User: How can a nanobody cover a site that mixes greasy side chains with charged ones, when burying a charge costs it its water? The target is a bacterial DUF2282 domain-containing protein.

Target: MNTVTRLLFLLPLFASAAAMADTYPKRTLVAGSMVCCKAGDWTKMVEASLDQDEDEAGRLIESGKCRTISTATKVNFIEGPKDGDKSALIQLPSGKTAMTANGWLR

Starting nanobody: EVQLVESGGGLVQPGRSLTLSCAASGSITSLDVLGWYRQAPGKQRELVAAILADETYYADSVKGRFTISRDNAKNSIYLQMNSLRPEDTALYYCARRDIKGWGPLYWGQGTQVTVSS

Folding the sequences together gives this model.
Amino acid sequence: MNTVTRLLFLLPLFASAAAMADTYPKRTLVAGSMVCCKAGDWTKMVEASLDQDEDEAGRLIESGKCRTISTATKVNFIEGPKDGDKSALIQLPSGKTAMTANGWLR
Amino acid sequence: EVQLVESGGGLVQPGRSLTLSCAASGSITSLDVLGWYRQAPGKQRELVAAILADETYYADSVKGRFTISRDNAKNSIYLQMNSLRPEDTALYYCARRDIKGWGPLYWGQGTQVTVSS
């Protein structure tokens, strides 16, 4: 048996992952909104925004942990707000997950 | 140039209500962080209520008594204050920041709320 044949046996497992991705509805993230890479970074950005902490918000942006989305972007909606939480988990076109405000999804 | 003008403050008895208004000179969008903050003498300015991405946030001390809202057609932000207490006495400020590009923070001049018997 050669290596190519064994790689073909692994393809069905990736088909199952693709089927899971198809269960997520599409939403449009409005132009000019913000995303953060991780839930902790999103929490810090929200707190900085509400506390008017320019230094902390600036660090999150300059480090690349959070960024503004310049163009309306179609995303996969993975998980919406929970009690006491106004955020949403999305999957960007790149395939990476991010956190954003539920109110910026249309 | 963004300007914010607060109004509606005054002297009221405990248990009464007031509505604060904040007129903005430019259009308000869902990308703005809009808020009411207050500062009592000798204390740091604190969050009272805010709108971020069409969601509302409240300080624990005002939950259930205060309601923030906005009217985009009038470019205005409101704070309905019910069941006022002496501890609510402060200078109340409206604030606005456009989250797009993390723009500058704008403050109004403040409106005084005094709750006293």

Model: It has to match both shape and polarity. Every structure and binding verdict here is predicted from a modeled interface, not measured. Numbering is sequential along each chain, rather than by an antibody scheme.

User: Binder L31, in CDR1, touches target G32, S33 and W104. If built, would the L31V variant beat the starting parent?

Model: Probably not; they are predicted to be even. Valine reaches the same three residues, so leucine's extra carbon seems dispensable. The parent stays.

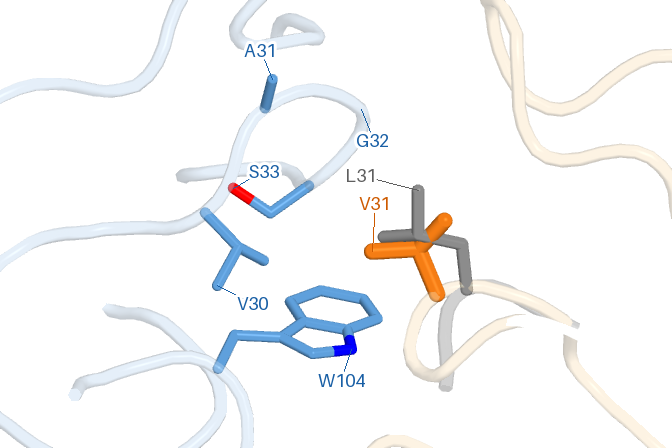
L31V beside target G32, S33 and W104, with the old side chain gray, the new orange and the target blue. Only one of the repeated predictions is pictured each time, with dashes for its possible hydrogen bonds; the description keeps to bonds found in a majority of the models.

User: CDR2's E55 rests against target K86. Rate E55K as positive, negative or null for affinity.

Model: Strongly negative, most likely. No reliable bound arrangement emerges, so repulsion from target K86 is only a plausible explanation.

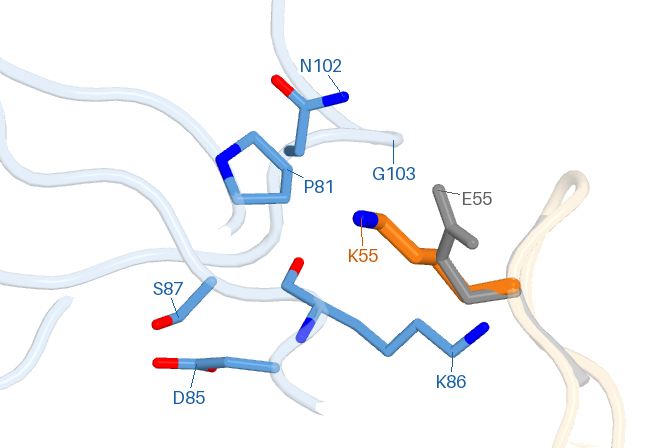
E55K laid onto the parent's pose, near target D85, K86 and S87.

User: CDR2's Y57 lies against target V46, L50 and K86. Tighter or looser binding after Y57I?

Model: Looser, by prediction. Isoleucine retains only target L50, and binder Y37 loses its hydrogen bond to target Q52. The shorter side chain probably lacks reach.

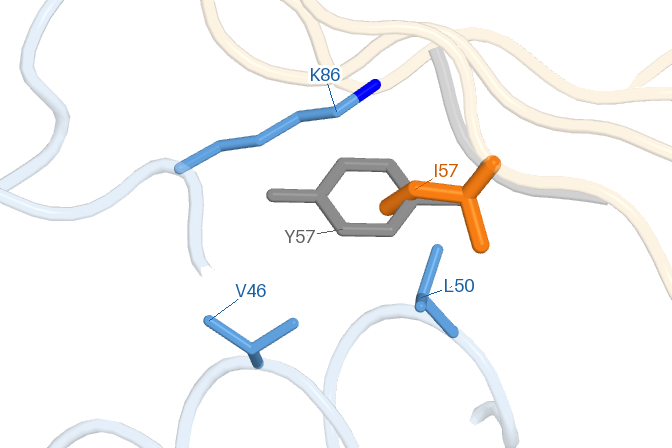
Y57I with target V46, L50 and K86.

User: CDR2's A53 touches target W104. Does A53D give better affinity than the parent has?

Model: No, far poorer predicted affinity. The model finds no dependable pose; a carboxylate may be too large or too costly to bury beside that tryptophan.

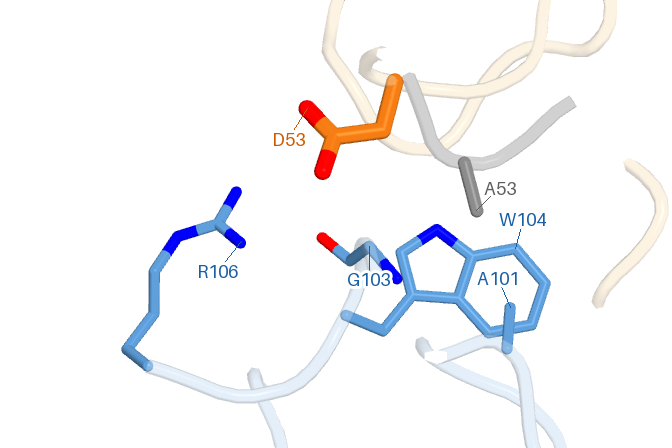
A53D laid onto the parent's pose, near target G103, W104 and R106.

User: Back at binder E55, beside target K86, does E55A improve or worsen binding?

Model: It is predicted to worsen it greatly. Alanine still touches target K86, but binder Y57 loses that residue and binder Y37 loses target Q52. A methyl group may be too small to hold the arrangement.

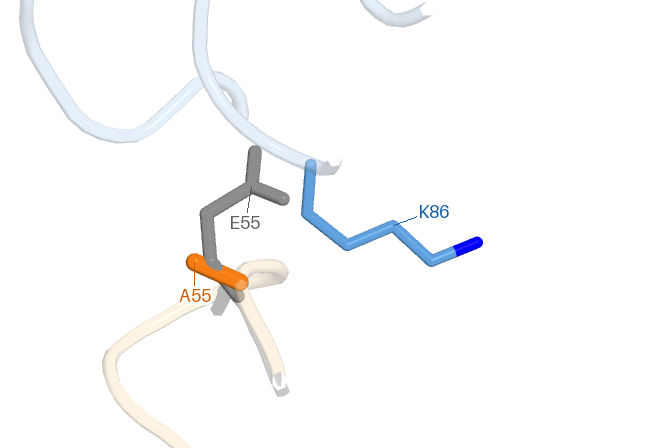
E55A near target K86, with the parent laid onto the new pose.

User: Does binding survive Y57H intact, given the tyrosine's contacts with target V46, L50 and K86?

Model: No, it weakens sharply in the prediction. Histidine keeps only target L50, and binder Y37 again loses target Q52. Contacts gained elsewhere apparently cannot compensate for the smaller ring.

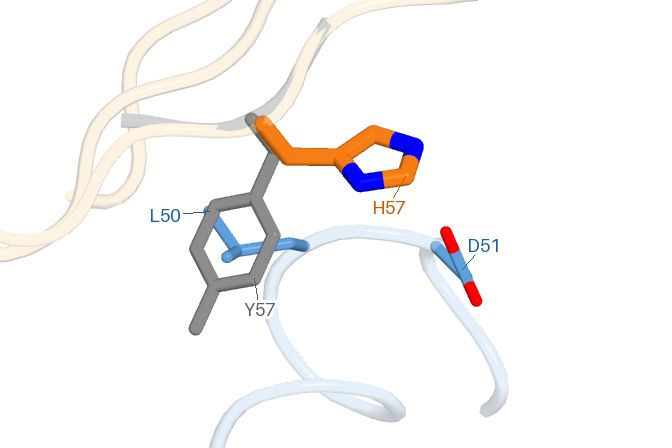
Y57H near target L50 and D51, with the parent laid onto the new pose.

User: A53Y puts a ring where the binder's alanine meets target W104. Would that variant beat the parent?

Model: Probably not; it is expected to fall far short, with no trustworthy pose. Together with the aspartate result, this suggests room for only a small residue.

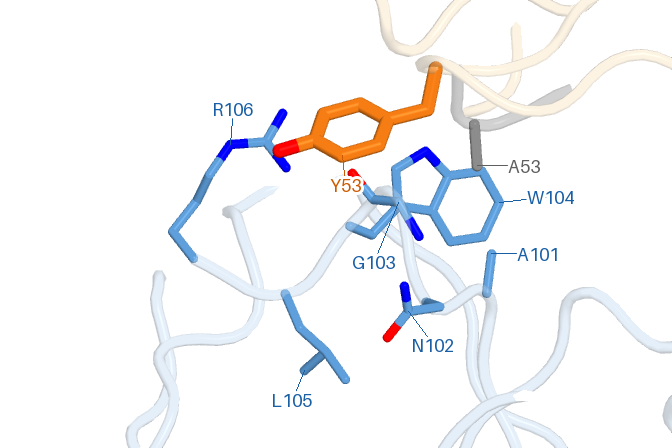
A53Y laid onto the parent's pose, near target G103, W104 and R106.

User: CDR3's K100 touches target G32. Is K100R positive, negative or null for affinity?

Model: Positive, most likely, and this variant becomes the parent. Arginine still touches target G32, while binder R97 gains a hydrogen bond to target Q52. The benefit may be indirect, since the local contact does not explain it.

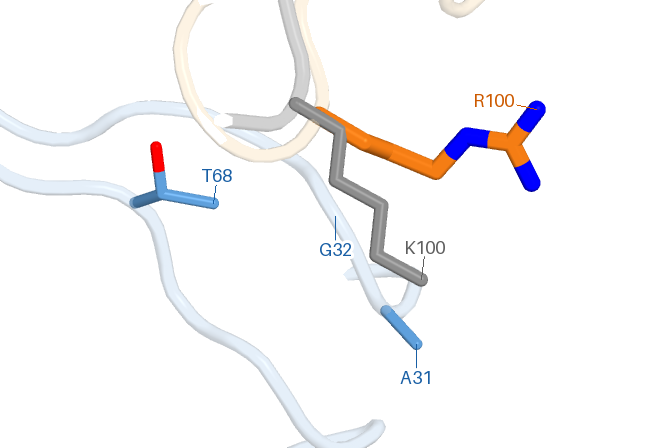
K100R with target A31, G32 and T68.

User: CDR3's L105 leans on target Q52. Tighter or looser after L105N?

Model: Neither, really, in the prediction. Asparagine hydrogen-bonds to the backbone of target Q52, and its own backbone bonds to target E54. Binder R97 loses its links to both, so the changes may cancel. Leucine stays.

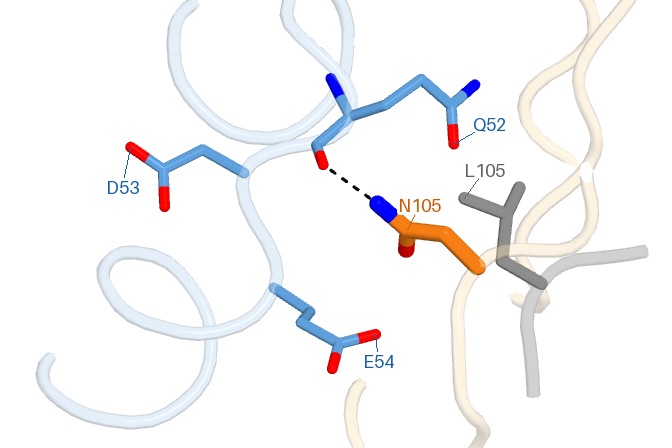
L105N with target Q52, D53 and E54.

User: Y57K replaces the binder's ring against target V46, L50 and K86 with a flexible amine. Does it give better affinity?

Model: Yes, better predicted affinity, making this the new parent. Lysine keeps target L50 and forms a salt bridge with target D51, while binder D54 gains a hydrogen bond to target G103's backbone. These gains seem to outweigh the hydrogen bonds that binder Y37 loses.

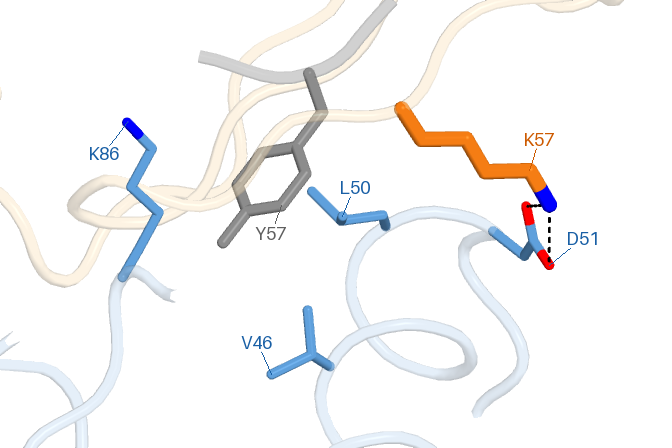
Y57K with target V46, L50, D51 and K86.

User: Binder K57 now meets target L50 and D51. Can you tell me whether K57F improves or worsens binding?

Model: Worsens it, the prediction says. Phenylalanine contacts target V46 and L50, but that hydrophobic contact probably cannot replace the salt bridge.

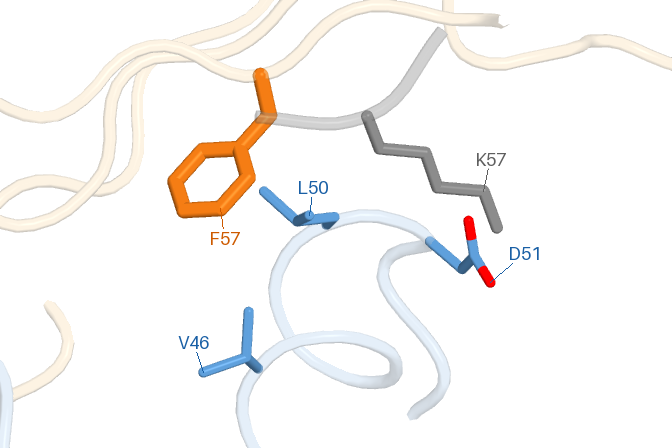
K57F with target V46, L50 and D51.

User: In this parent, binder E55 touches target V46 and K86. Does binding survive E55L intact?

Model: Yes, and it is predicted to improve, so the substitution is kept. Leucine holds both contacts and adds target W42 and A101. It appears to fill a largely nonpolar patch, offering bulk that alanine lacks without lysine's charge, though those two were tried in an earlier parent.

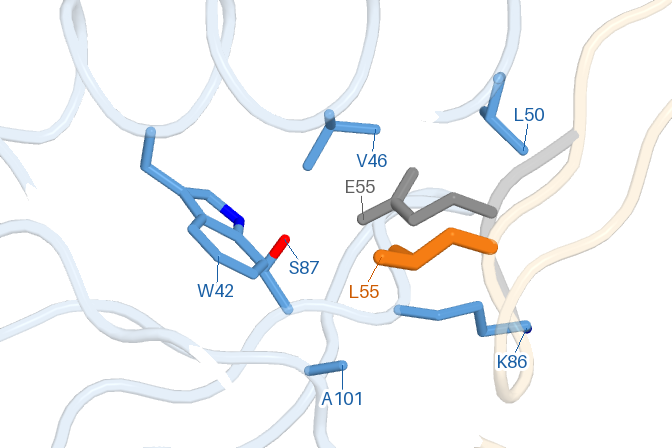
E55L with target W42, V46, K86 and A101.

User: CDR3's I99 now only grazes target M34. Would an I99L variant outdo the parent?

Model: Probably not; predicted binding is even. Leucine merely brushes target M34 and S49, so neither isomer seems to contribute much. Isoleucine stays.

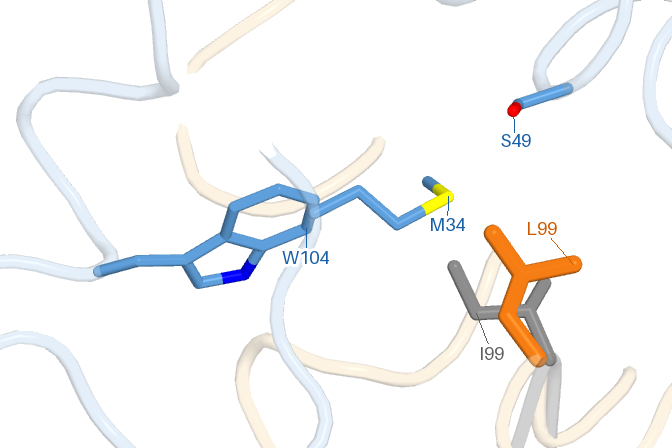
I99L with target M34, S49 and W104.

User: CDR3's W102 spreads over target S49, Q52, D53, E54 and A57. How would you rate W102Y for affinity?

Model: Null, most likely, so tryptophan stays. Tyrosine keeps only target A57, while binder I99 regains target W104. That may compensate, or the larger ring's contacts may be worth little.

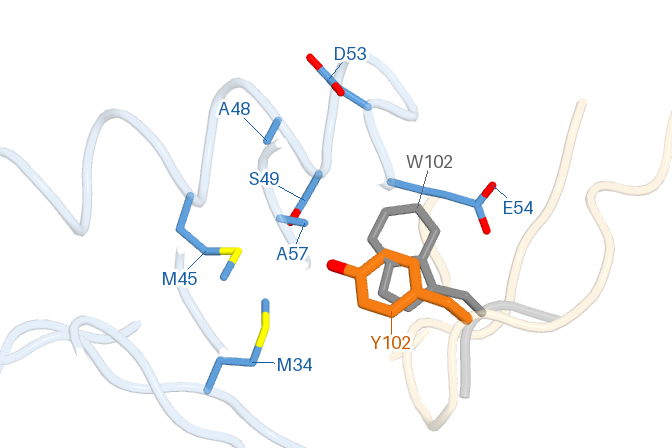
W102Y with target S49, D53, E54 and A57.

User: Binder K57 currently touches target L50 and pairs with target E47 and D51. Tighter or looser after K57W?

Model: Looser, as modeled. Tryptophan keeps only target L50 and forfeits the salt bridges, suggesting again that charge pairing matters more here than ring size.

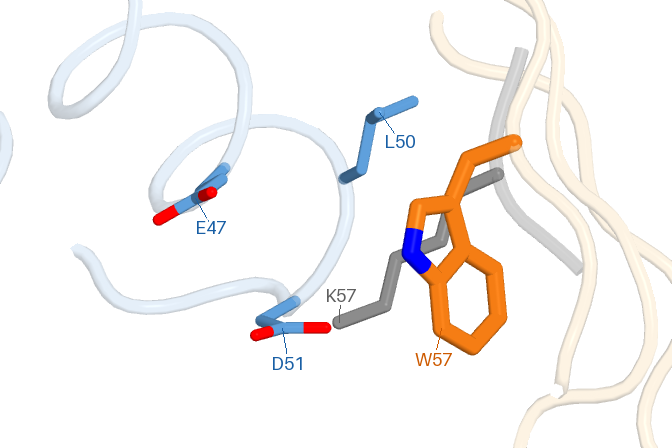
K57W with target E47, L50 and D51.

User: CDR3's R97 hydrogen-bonds to target Q52. Does R97K give better affinity than the parent has?

Model: No, about equal predicted affinity, and arginine stays. Lysine keeps that bond and adds a salt bridge to target E54, while binder W102 loses target Q52 and D53. Either cation seems to serve.

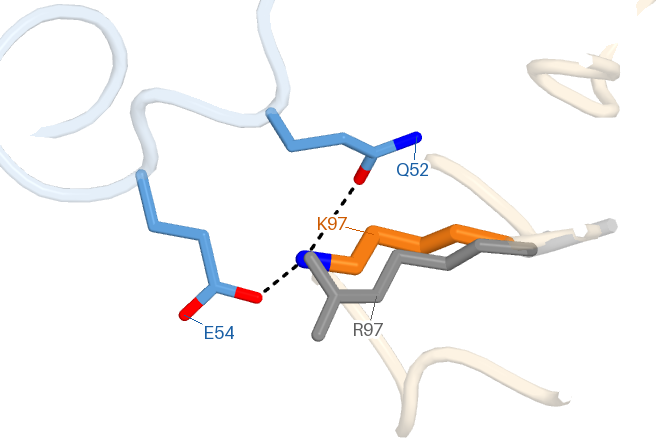
R97K with target Q52 and E54.

User: CDR2's D54 touches target K86 and hydrogen-bonds to target G103's backbone. Does D54S improve or worsen binding?

Model: It is expected to worsen it severely. Serine still touches target K86 but loses the hydrogen bond; binder A53 also loses target G103, and binder L55 loses target A101. Aspartate probably anchors the loop for its neighbors.

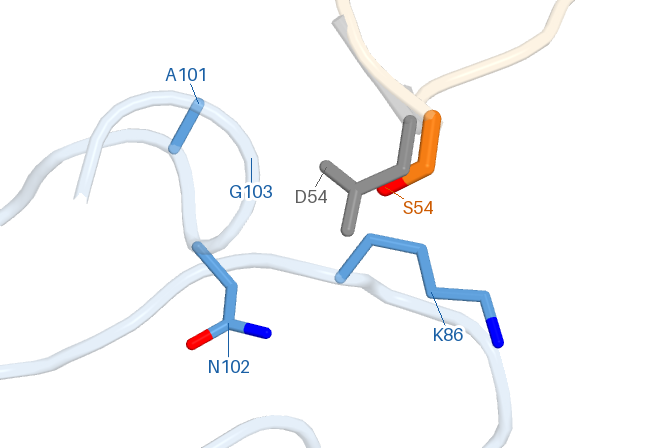
D54S with target K86, A101 and G103.

User: Which design comes out best overall?

Model: K100R+Y57K+E55L, which has a confidently modeled interface and is predicted to bind far better than the starting nanobody.

Its sequence: EVQLVESGGGLVQPGRSLTLSCAASGSITSLDVLGWYRQAPGKQRELVAAILADLTKYADSVKGRFTISRDNAKNSIYLQMNSLRPEDTALYYCARRDIRGWGPLYWGQGTQVTVSS

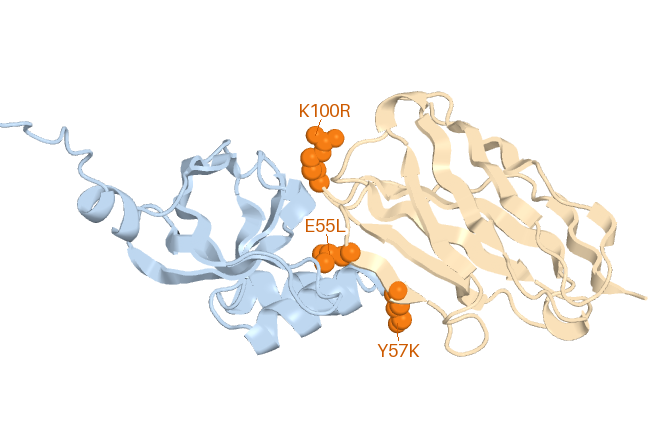
The final complex, with the target pale blue, the binder pale orange and the side chains of K100R+Y57K+E55L as orange spheres.

User: What does this target want from a binder?

Model: The predictions favor a closely fitted CDR2. That means a small alanine at binder position 53 against target W104, and aspartate at 54 to bond with target G103's backbone. Position 55 does best with leucine against target W42, V46 and A101, and 57 with lysine reaching past target L50 to E47 and D51.

Around that core, binder S30 and L31 hold target W104, and arginine is preferred at binder position 100. Binder positions 31, 97, 99, 102 and 105 each tolerate the one alternative tried.

The predictions argue against bulk or negative charge at binder position 53, serine at 54, alanine or lysine at 55, and rings or isoleucine in place of lysine at 57.